# Nanobody variants against an Xre-like antitoxin

The target was the antitoxin Xre-like helix-turn-helix domain-containing protein from Gammaproteobacteria: MNASLQTVEFTRDQCVAGLRTALRILDKWNASGEQACRILRISRSTYTRGRQGDAQWSVSLDMDQMHRISFVLNIHAALRTIFDNPENVYGFPGMENANAFFNGRTPLDVMAQGDFISLYETFRRVDALRGAQW

The starting nanobody, numbered sequentially along its chain, was: QLQLQESGPGLVKPSETLSLTCTVSGGSIDNFLYDWGWIRQPPGKGLEWIGHIDLLGYTEYNPSLENRVTISVDTSKNQFSLKLSSVTAADTAVYYCARRNVLTRTITHRGQGTLVTVSS

Here is the predicted structure of the unmutated complex.
Amino acid sequence: MNASLQTVEFTRDQCVAGLRTALRILDKWNASGEQACRILRISRSTYTRGRQGDAQWSVSLDMDQMHRISFVLNIHAALRTIFDNPENVYGFPGMENANAFFNGRTPLDVMAQGDFISLYETFRRVDALRGAQW
Amino acid sequence: QLQLQESGPGLVKPSETLSLTCTVSGGSIDNFLYDWGWIRQPPGKGLEWIGHIDLLGYTEYNPSLENRVTISVDTSKNQFSLKLSSVTAADTAVYYCARRNVLTRTITHRGQGTLVTVSS
């Protein structure tokens, strides 16, 4: 079974790679540093170092942080299947959303509240746009 | 080793409500990484998705069934359930409960299935 999102122990290299990818996605969503830190539950130091591209830097992340990274990566993956152009793929999280859960807020602002449930619920609403059928 | 087990009456009269429970053992239903669902296979036909629920109570249902189906979760009992109202012979099927990883969208575990026959 290939399970790219299975709960497995991550090496420090995998943590760095996942974190850097998530930070690039958040940057394209126009998340502020404060928002990114709240979404991923990382320190400002980790945020700054993760963005610098230092080949020697490594990081260890706990299970909660890796789950948050995984949800960010998978929100982006879902948006790429929903929309054909990059403007919508990267712009959707910054657009006010009338869905009852978002209630006029942007998905980015909701995710940036920092609790895991807000990130999870955002993923569920985006994922549902691909269809709910098993 | 996670296991899912369907339980409930195997015979239901037409116009009544089909009611099944899935008991989860070897793991907790109270986990954000998964949602929980029901699928069925009528005799001689393929698998049909009925619906699913997450631990927060959000449901998605097959549009062809949505006005007759209710799925619920009871985290205190580590169980989730299916109610299908106003059944007809067309609802005769083997019913399976299942767990899906919400990120990969793949079924990770499925029960053995239970045959429910709708008959007078």
């Amino acid at each position: 079974m290939n399970a790219s999102l299975q709960t497995v122990e991550f090496t420090r290299d995998q943590c760095v790679a996942g974190l850097r990818t998530a930070l690039r996605i958040l940057d394209k969503w126009n998340a502020s540093g404060e928002q990114a830190c709240r979404i991923l539950r990382i320190s400002r130091s980790t945020y700054t170092r993760g963005r610098q591209g230092d080949a020697q830097w490594s990081v260890s992340l706990d299970m909660d942080q890796m789950h948050r990274i995984s949800f960010v990566l998978n929100i982006h993956a879902a948006l790429r299947t929903i929309f054909d152009n990059p403007e919508n793929v990267y712009g959707f999280p910054g657009m006010e959303n009338a869905n009852a859960f978002f209630n006029g807020r942007t998905p980015l602002d909701v995710m940036a509240q920092g609790d895991f449930i807000s990130l999870y619920e955002t993923f569920r609403r985006v994922d549902a746009l691909r269809g709910a059928q098993w | 080793q996670l296991q899912l087990q369907e339980s409930g009456p195997g015979l239901v009269k037409p116009s009544e409500t089909l009611s099944l429970t899935c008991t989860v053992s070897g793991g907790s239903i109270d986990n954000f990484l998964y949602d929980w669902g029901w699928i069925r296979q009528p005799p001689g036909k393929g698998l049909e998705w009925i619906g699913h629920i997450d631990l927060l109570g959000y449901t998605e249902y097959n549009p062809s069934l949505e006005n007759r189906v209710t799925i619920s979760v009871d985290t205190s009992k580590n169980q989730f359930s299916l109610k299908l109202s106003s059944v007809t012979a067309a609802d005769t099927a083997v019913y399976y409960c299942a767990r899906r990883n919400v990120l990969t969208r793949t079924i990770t575990h499925r029960g053995q299935g239970t045959l429910v026959t709708v008959s007078s």

Every structure and every effect on binding described here came from computational prediction of the complex, and none was measured.

1. We began with the starting design as our reference, meaning the best design so far. The first mutation, D30N, swapped an acid in CDR1 for its neutral amide. The reference had no reliable placement on the target, so the partners of D30 were unknown. With this mutation made, the reference remained the better predicted binder. The variant could not be placed reliably either, and no contact explained the difference.

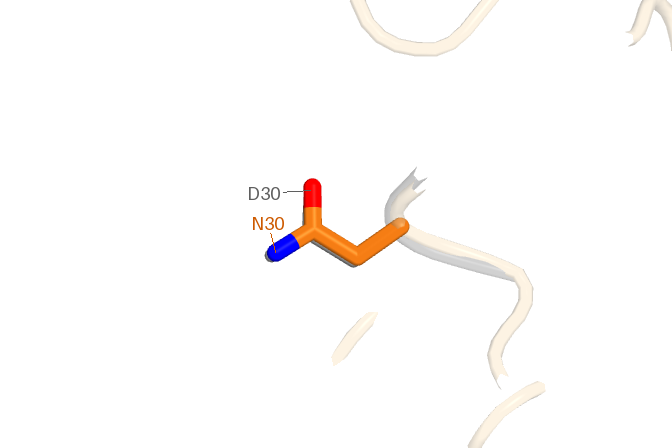
Close-up of D30N, with the old binder laid onto the new pose, the old side chain gray and the new one orange, and no target residue (otherwise blue) close enough to be drawn. Throughout, dashed lines are the polar contacts of just the one model drawn; the text follows the consensus of the predictions, so the two can differ.

2. R105T replaced a long, positive CDR3 side chain, also without known partners, with a short polar one. What it did to predicted binding was weaken it. The complex stayed uncertain, leaving the cause open.

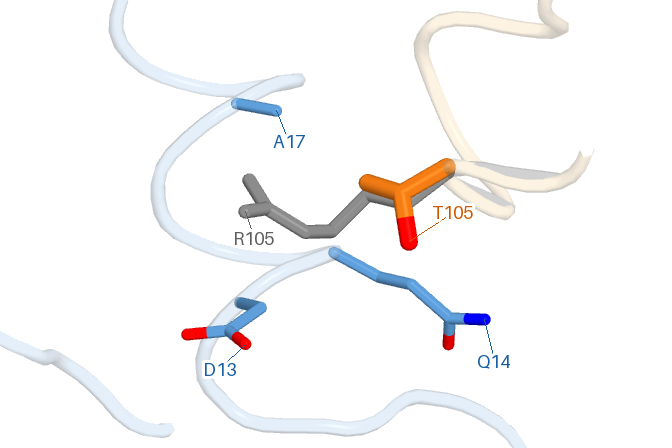
R105T, with the old binder laid onto the new pose and target residues D13, Q14 and A17.

3. Next came R100W, which put a bulky aromatic ring in place of another CDR3 arginine with undefined contacts. The computed outcome was a decline in binding. The tryptophan had no trustworthy contacts to interpret.

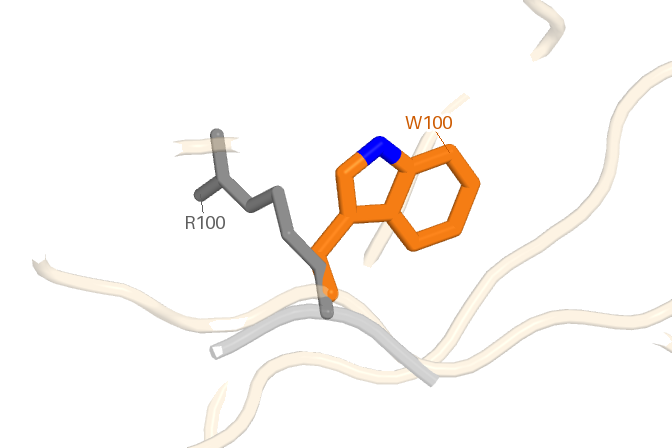
R100W, with the old binder laid onto the new pose and no target residue near enough to draw.

4. L103I kept a CDR3 side chain hydrophobic but moved its branch point toward the backbone. What the leucine touched was unclear. Set against this variant, the reference was still expected to bind better, and no dependable pose emerged to say why.

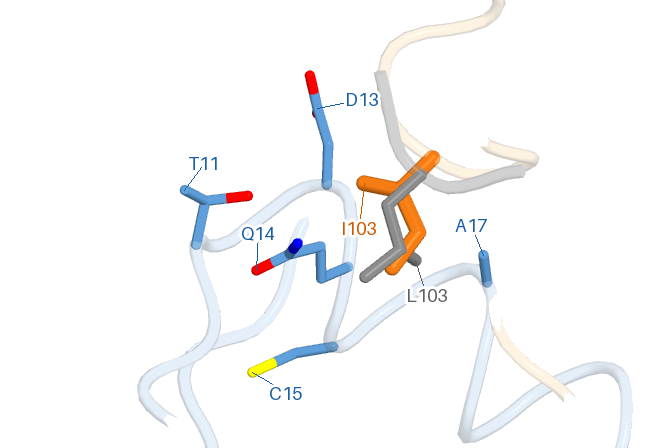
L103I, with the old binder laid onto the new pose and target residues T11, D13, Q14, C15 and A17.

5. N101S shortened a polar CDR3 residue whose surroundings on the target were equally uncertain. Its predicted effect was to weaken binding. Again the model was too unsettled to offer a reason.

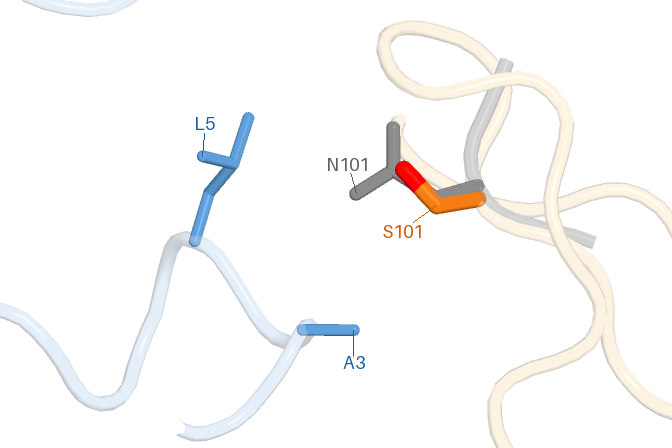
N101S, shown with target residues A3 and L5.

6. G37L added a hydrophobic side chain at a CDR1 glycine with no assignable contacts. The result was a drop in modelled binding, still without a credible pose. The starting design therefore remained the reference.

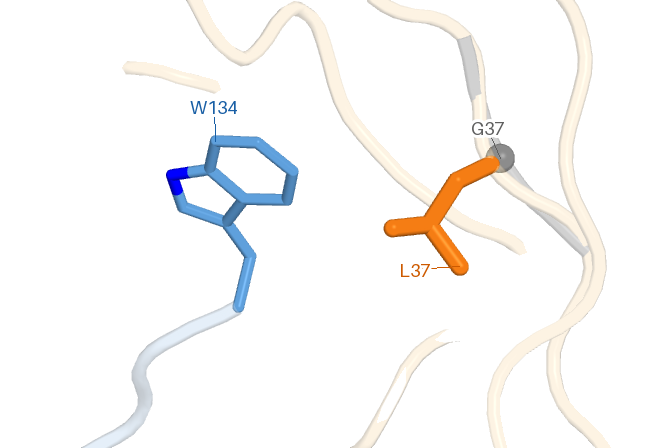
G37L, with the old binder laid onto the new pose and target residue W134.

7. V102I lengthened a CDR3 valine, its partners likewise unknown, by a single carbon. With this mutation, the reference was outperformed by a wide margin in predicted binding. The nanobody now had a well-defined pose, with its I102 lying against target residues F71, Y120, F123 and R124. The larger side chain plausibly filled this mostly aromatic patch better, although we had no reliable valine pose for comparison. V102I was carried forward.

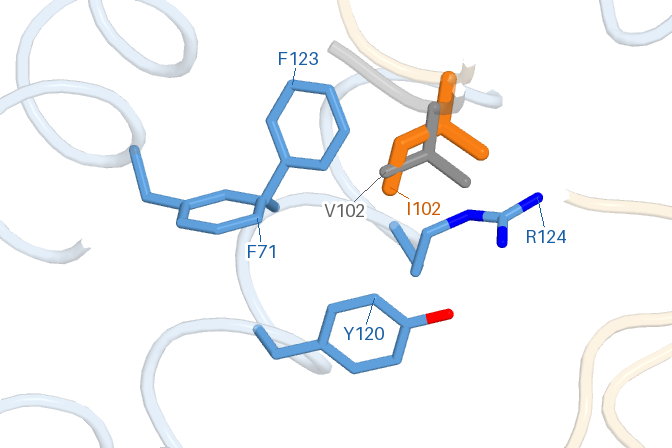
V102I, shown with target residues F71, Y120, F123 and R124.

8. On that new reference, L103F enlarged the neighbouring leucine, which rested against the target's F71, N74 and F123. What this did to computed binding was strengthen it. F103 kept those partners and also reached target S70, while the binder's I102 lost contact with Y120 and R124. A broad ring probably suited this aromatic surface well enough to outweigh that loss. L103F joined the reference.

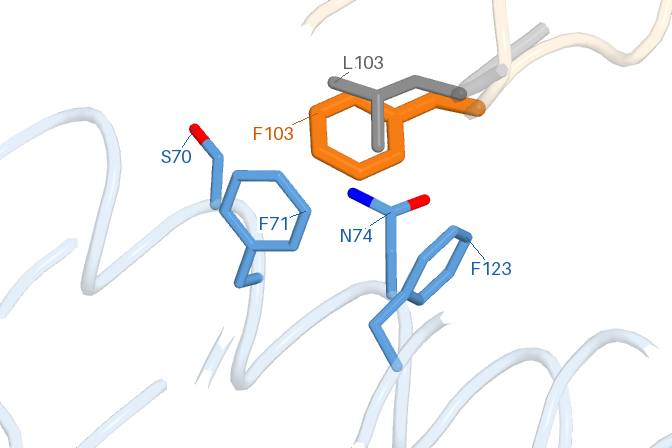
L103F, shown with target residues S70, F71, N74 and F123.

9. In CDR2, D54T replaced an aspartate that formed a hydrogen bond with target Y120. The predicted outcome was poorer binding. T54 only grazed the target's Y120 and R124, and the binder's H52 and E60 both came away from target A132. Threonine can form hydrogen bonds too, but it apparently lacked the reach or geometry of the carboxylate. D54 stayed.

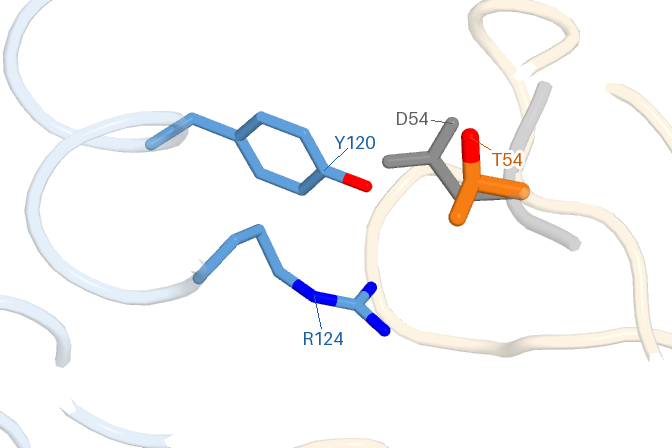
D54T, shown with target residues Y120 and R124.

10. R100S shortened a CDR3 arginine that leaned on target W134 while sitting near the like charge of target R124. Against this variant, the reference was by far the better predicted binder. S100 made no lasting contact with the target. The binder's L33 gained target H67, but its framework residue W49 lost A132 and Q133, and its H52 lost A132. The arginine's packing, and perhaps its support of nearby contacts, seemed to be worth more than any relief from charge repulsion. R100 was kept.

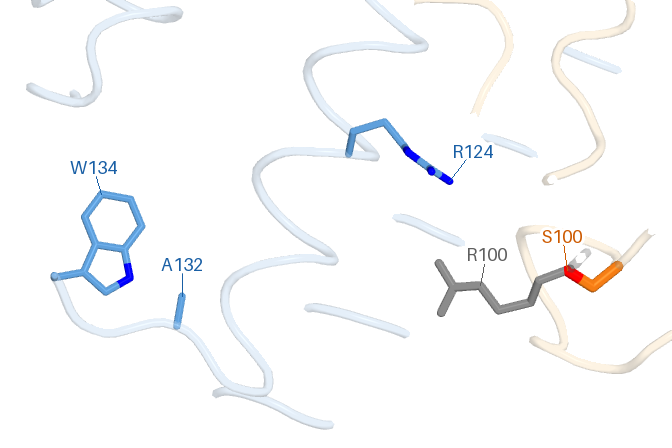
R100S, shown with target residues R124, A132 and W134.

11. F32Y added a hydroxyl to a CDR1 ring nestled against the target's F116, I117 and Y120. Its effect was to weaken modelled binding sharply. Of those partners, Y32 retained only F116. A hydroxyl needs both room and a hydrogen-bond partner, and this hydrophobic patch may have been unable to provide them. The reference kept its phenylalanine.

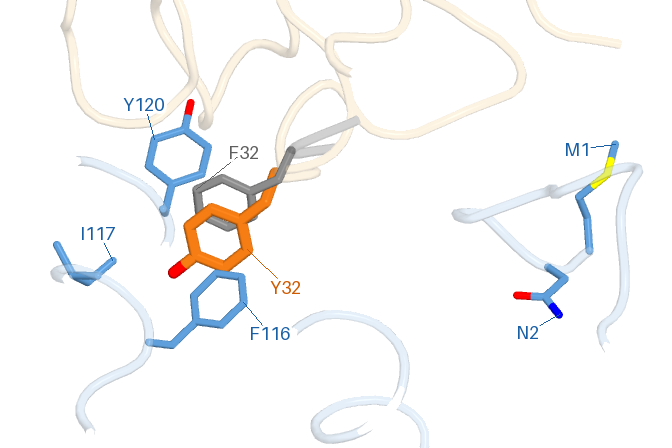
F32Y, shown with target residues M1, N2, F116, I117 and Y120.

12. R105T was then made in the current reference. Here the arginine formed a salt bridge with target D127, made a hydrogen bond to the backbone of G131, and lay along R130 despite their shared charge. The outcome was a steep decline in predicted binding, and the nanobody could no longer be placed with confidence. Threonine, short and uncharged, presumably could not replace what looked like a polar anchor. The mutation was set aside.

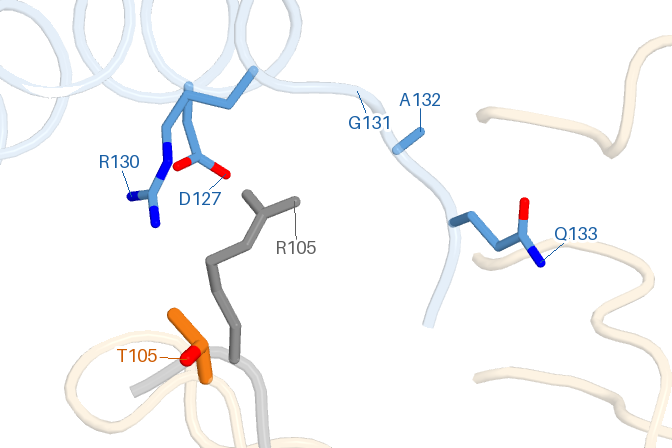
R105T, with the variant laid onto the earlier design's pose and target residues D127, R130, G131, A132 and Q133.

13. E60I put a branched hydrophobic residue in place of a CDR2 glutamate that touched target A132. In this comparison, the reference held its lead in computed binding. I60 scarcely reached A132 and the binder's H52 lost it, although the binder's I39 gained contact with target W134. Isoleucine might seem a natural partner for alanine, but glutamate's length and flexibility probably fitted better. E60 remained.

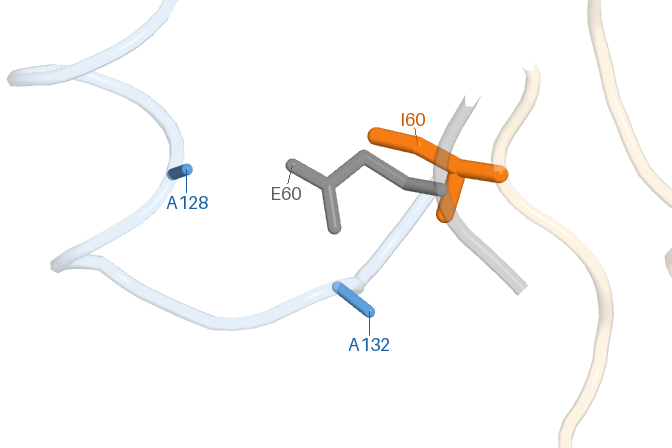
E60I, shown with target residues A128 and A132.

14. Y58R introduced a positive charge at a CDR2 tyrosine that just brushed target R125. What it did to expected binding was reduce it. R58 formed a salt bridge with target E121 and lay against R124, but this brought it near the positive charges of both R124 and R125. The binder's H52 also lost target A132. Repulsion and lost packing may together have cost more than the salt bridge returned, and the reference was unchanged.

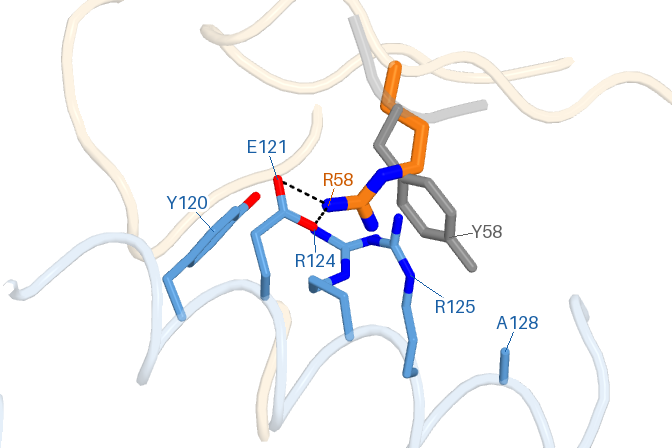
Y58R, shown with target residues Y120, E121, R124, R125 and A128.

15. Back in CDR3, I102K placed a lysine where isoleucine met the target's F71 and F123. The result was a large fall in predicted binding. K102 still touched both rings and added packing and a hydrogen bond with target Y120, but the pose shifted. The binder's L33 gained target H67 and its R105 gained Q133, while its F32 lost I117, its W49 lost A132, and its D35 lost a salt bridge with R124. Accommodating a charge among aromatic rings likely disturbed the wider interface. I102 was retained.

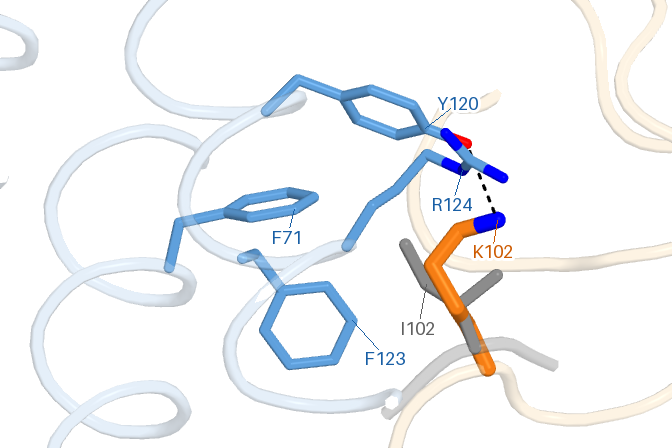
I102K, shown with target residues F71, Y120, F123 and R124.

16. L55F enlarged a CDR2 leucine that had no consistent contact with the target. Once this mutation was made, the reference was surpassed in modelled binding. F55 settled against target Y120. The binder's I102 regained Y120 as well, and its F32 exchanged target I117 for H67 and F71. The ring seemed to span a gap that leucine could not, perhaps seating the neighbouring loops better. L55F was carried forward.

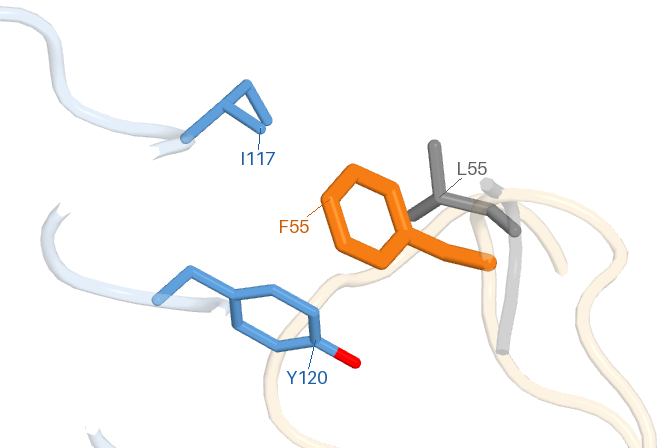
L55F, shown with target residues I117 and Y120.

17. F103L restored the original leucine in CDR3, removing a ring that contacted the target's S70, F71, N74 and F123. Its predicted effect was to weaken binding. L103 kept F71, N74 and F123 but lost S70, while the binder's I102 regained target R124. This agreed with variant 8 and suggested that the ring's wider coverage still mattered with F55 present. F103 stayed.

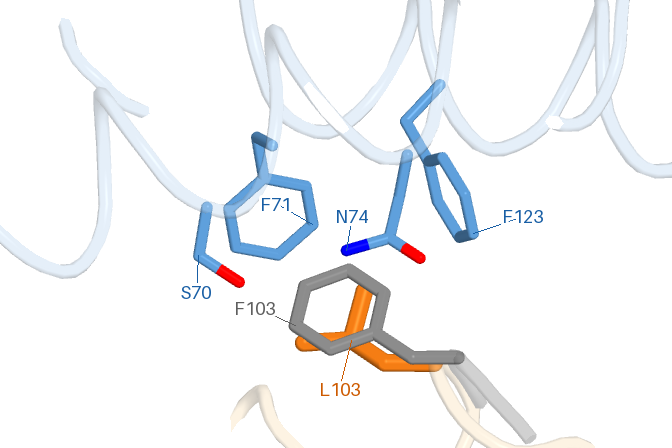
F103L, shown with target residues S70, F71, N74 and F123.

The best design overall was variant 16, which carried L55F, V102I and L103F. It had a confidently modelled interface and was predicted to bind far better than the start.

Its sequence was: QLQLQESGPGLVKPSETLSLTCTVSGGSIDNFLYDWGWIRQPPGKGLEWIGHIDFLGYTEYNPSLENRVTISVDTSKNQFSLKLSSVTAADTAVYYCARRNIFTRTITHRGQGTLVTVSS

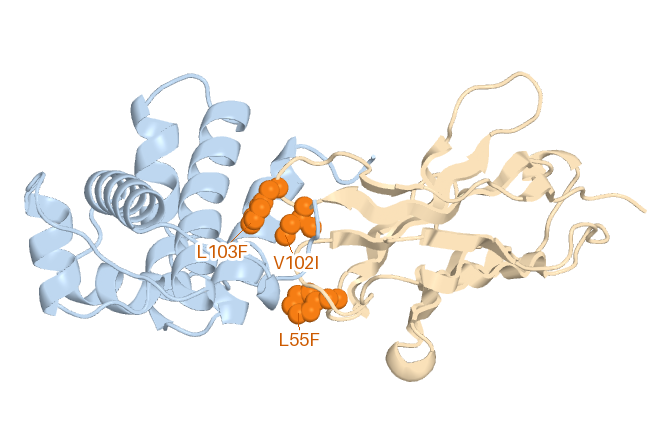
The whole final complex, with the target pale blue, the binder pale orange, and the side chains that differ from the start as orange spheres.

So what did this target want from a binder? The predictions favored hydrophobic side chains fitted to the helical surface around target F71, F116, Y120 and F123. On the binder, that meant isoleucine at 102, where both the smaller valine and the charged lysine fared far worse. It also meant phenylalanine over leucine at 55 and 103, and phenylalanine over tyrosine at 32. The binder's L56 added packing against target I117 and Y120, though it was never varied.

Around that core, the predictions favored keeping the binder's R105 for target D127 and the G131 backbone, its D54 for the hydrogen bond to Y120, and its long R100 and E60 side chains for W134 and A132 in the target's terminal loop. The binder's W49, H52, A98 and I107 also lined that loop, and its D35 paired with target R124, but no variant tested their individual worth.

The things to avoid were added polarity in the aromatic core, shorter replacements for the charged residues around it, and a new positive charge beside target R124 and R125. A new salt bridge or hydrogen bond was not enough on its own: the predictions favored variants that extended hydrophobic packing while preserving the polar anchors and the hold on the terminal loop.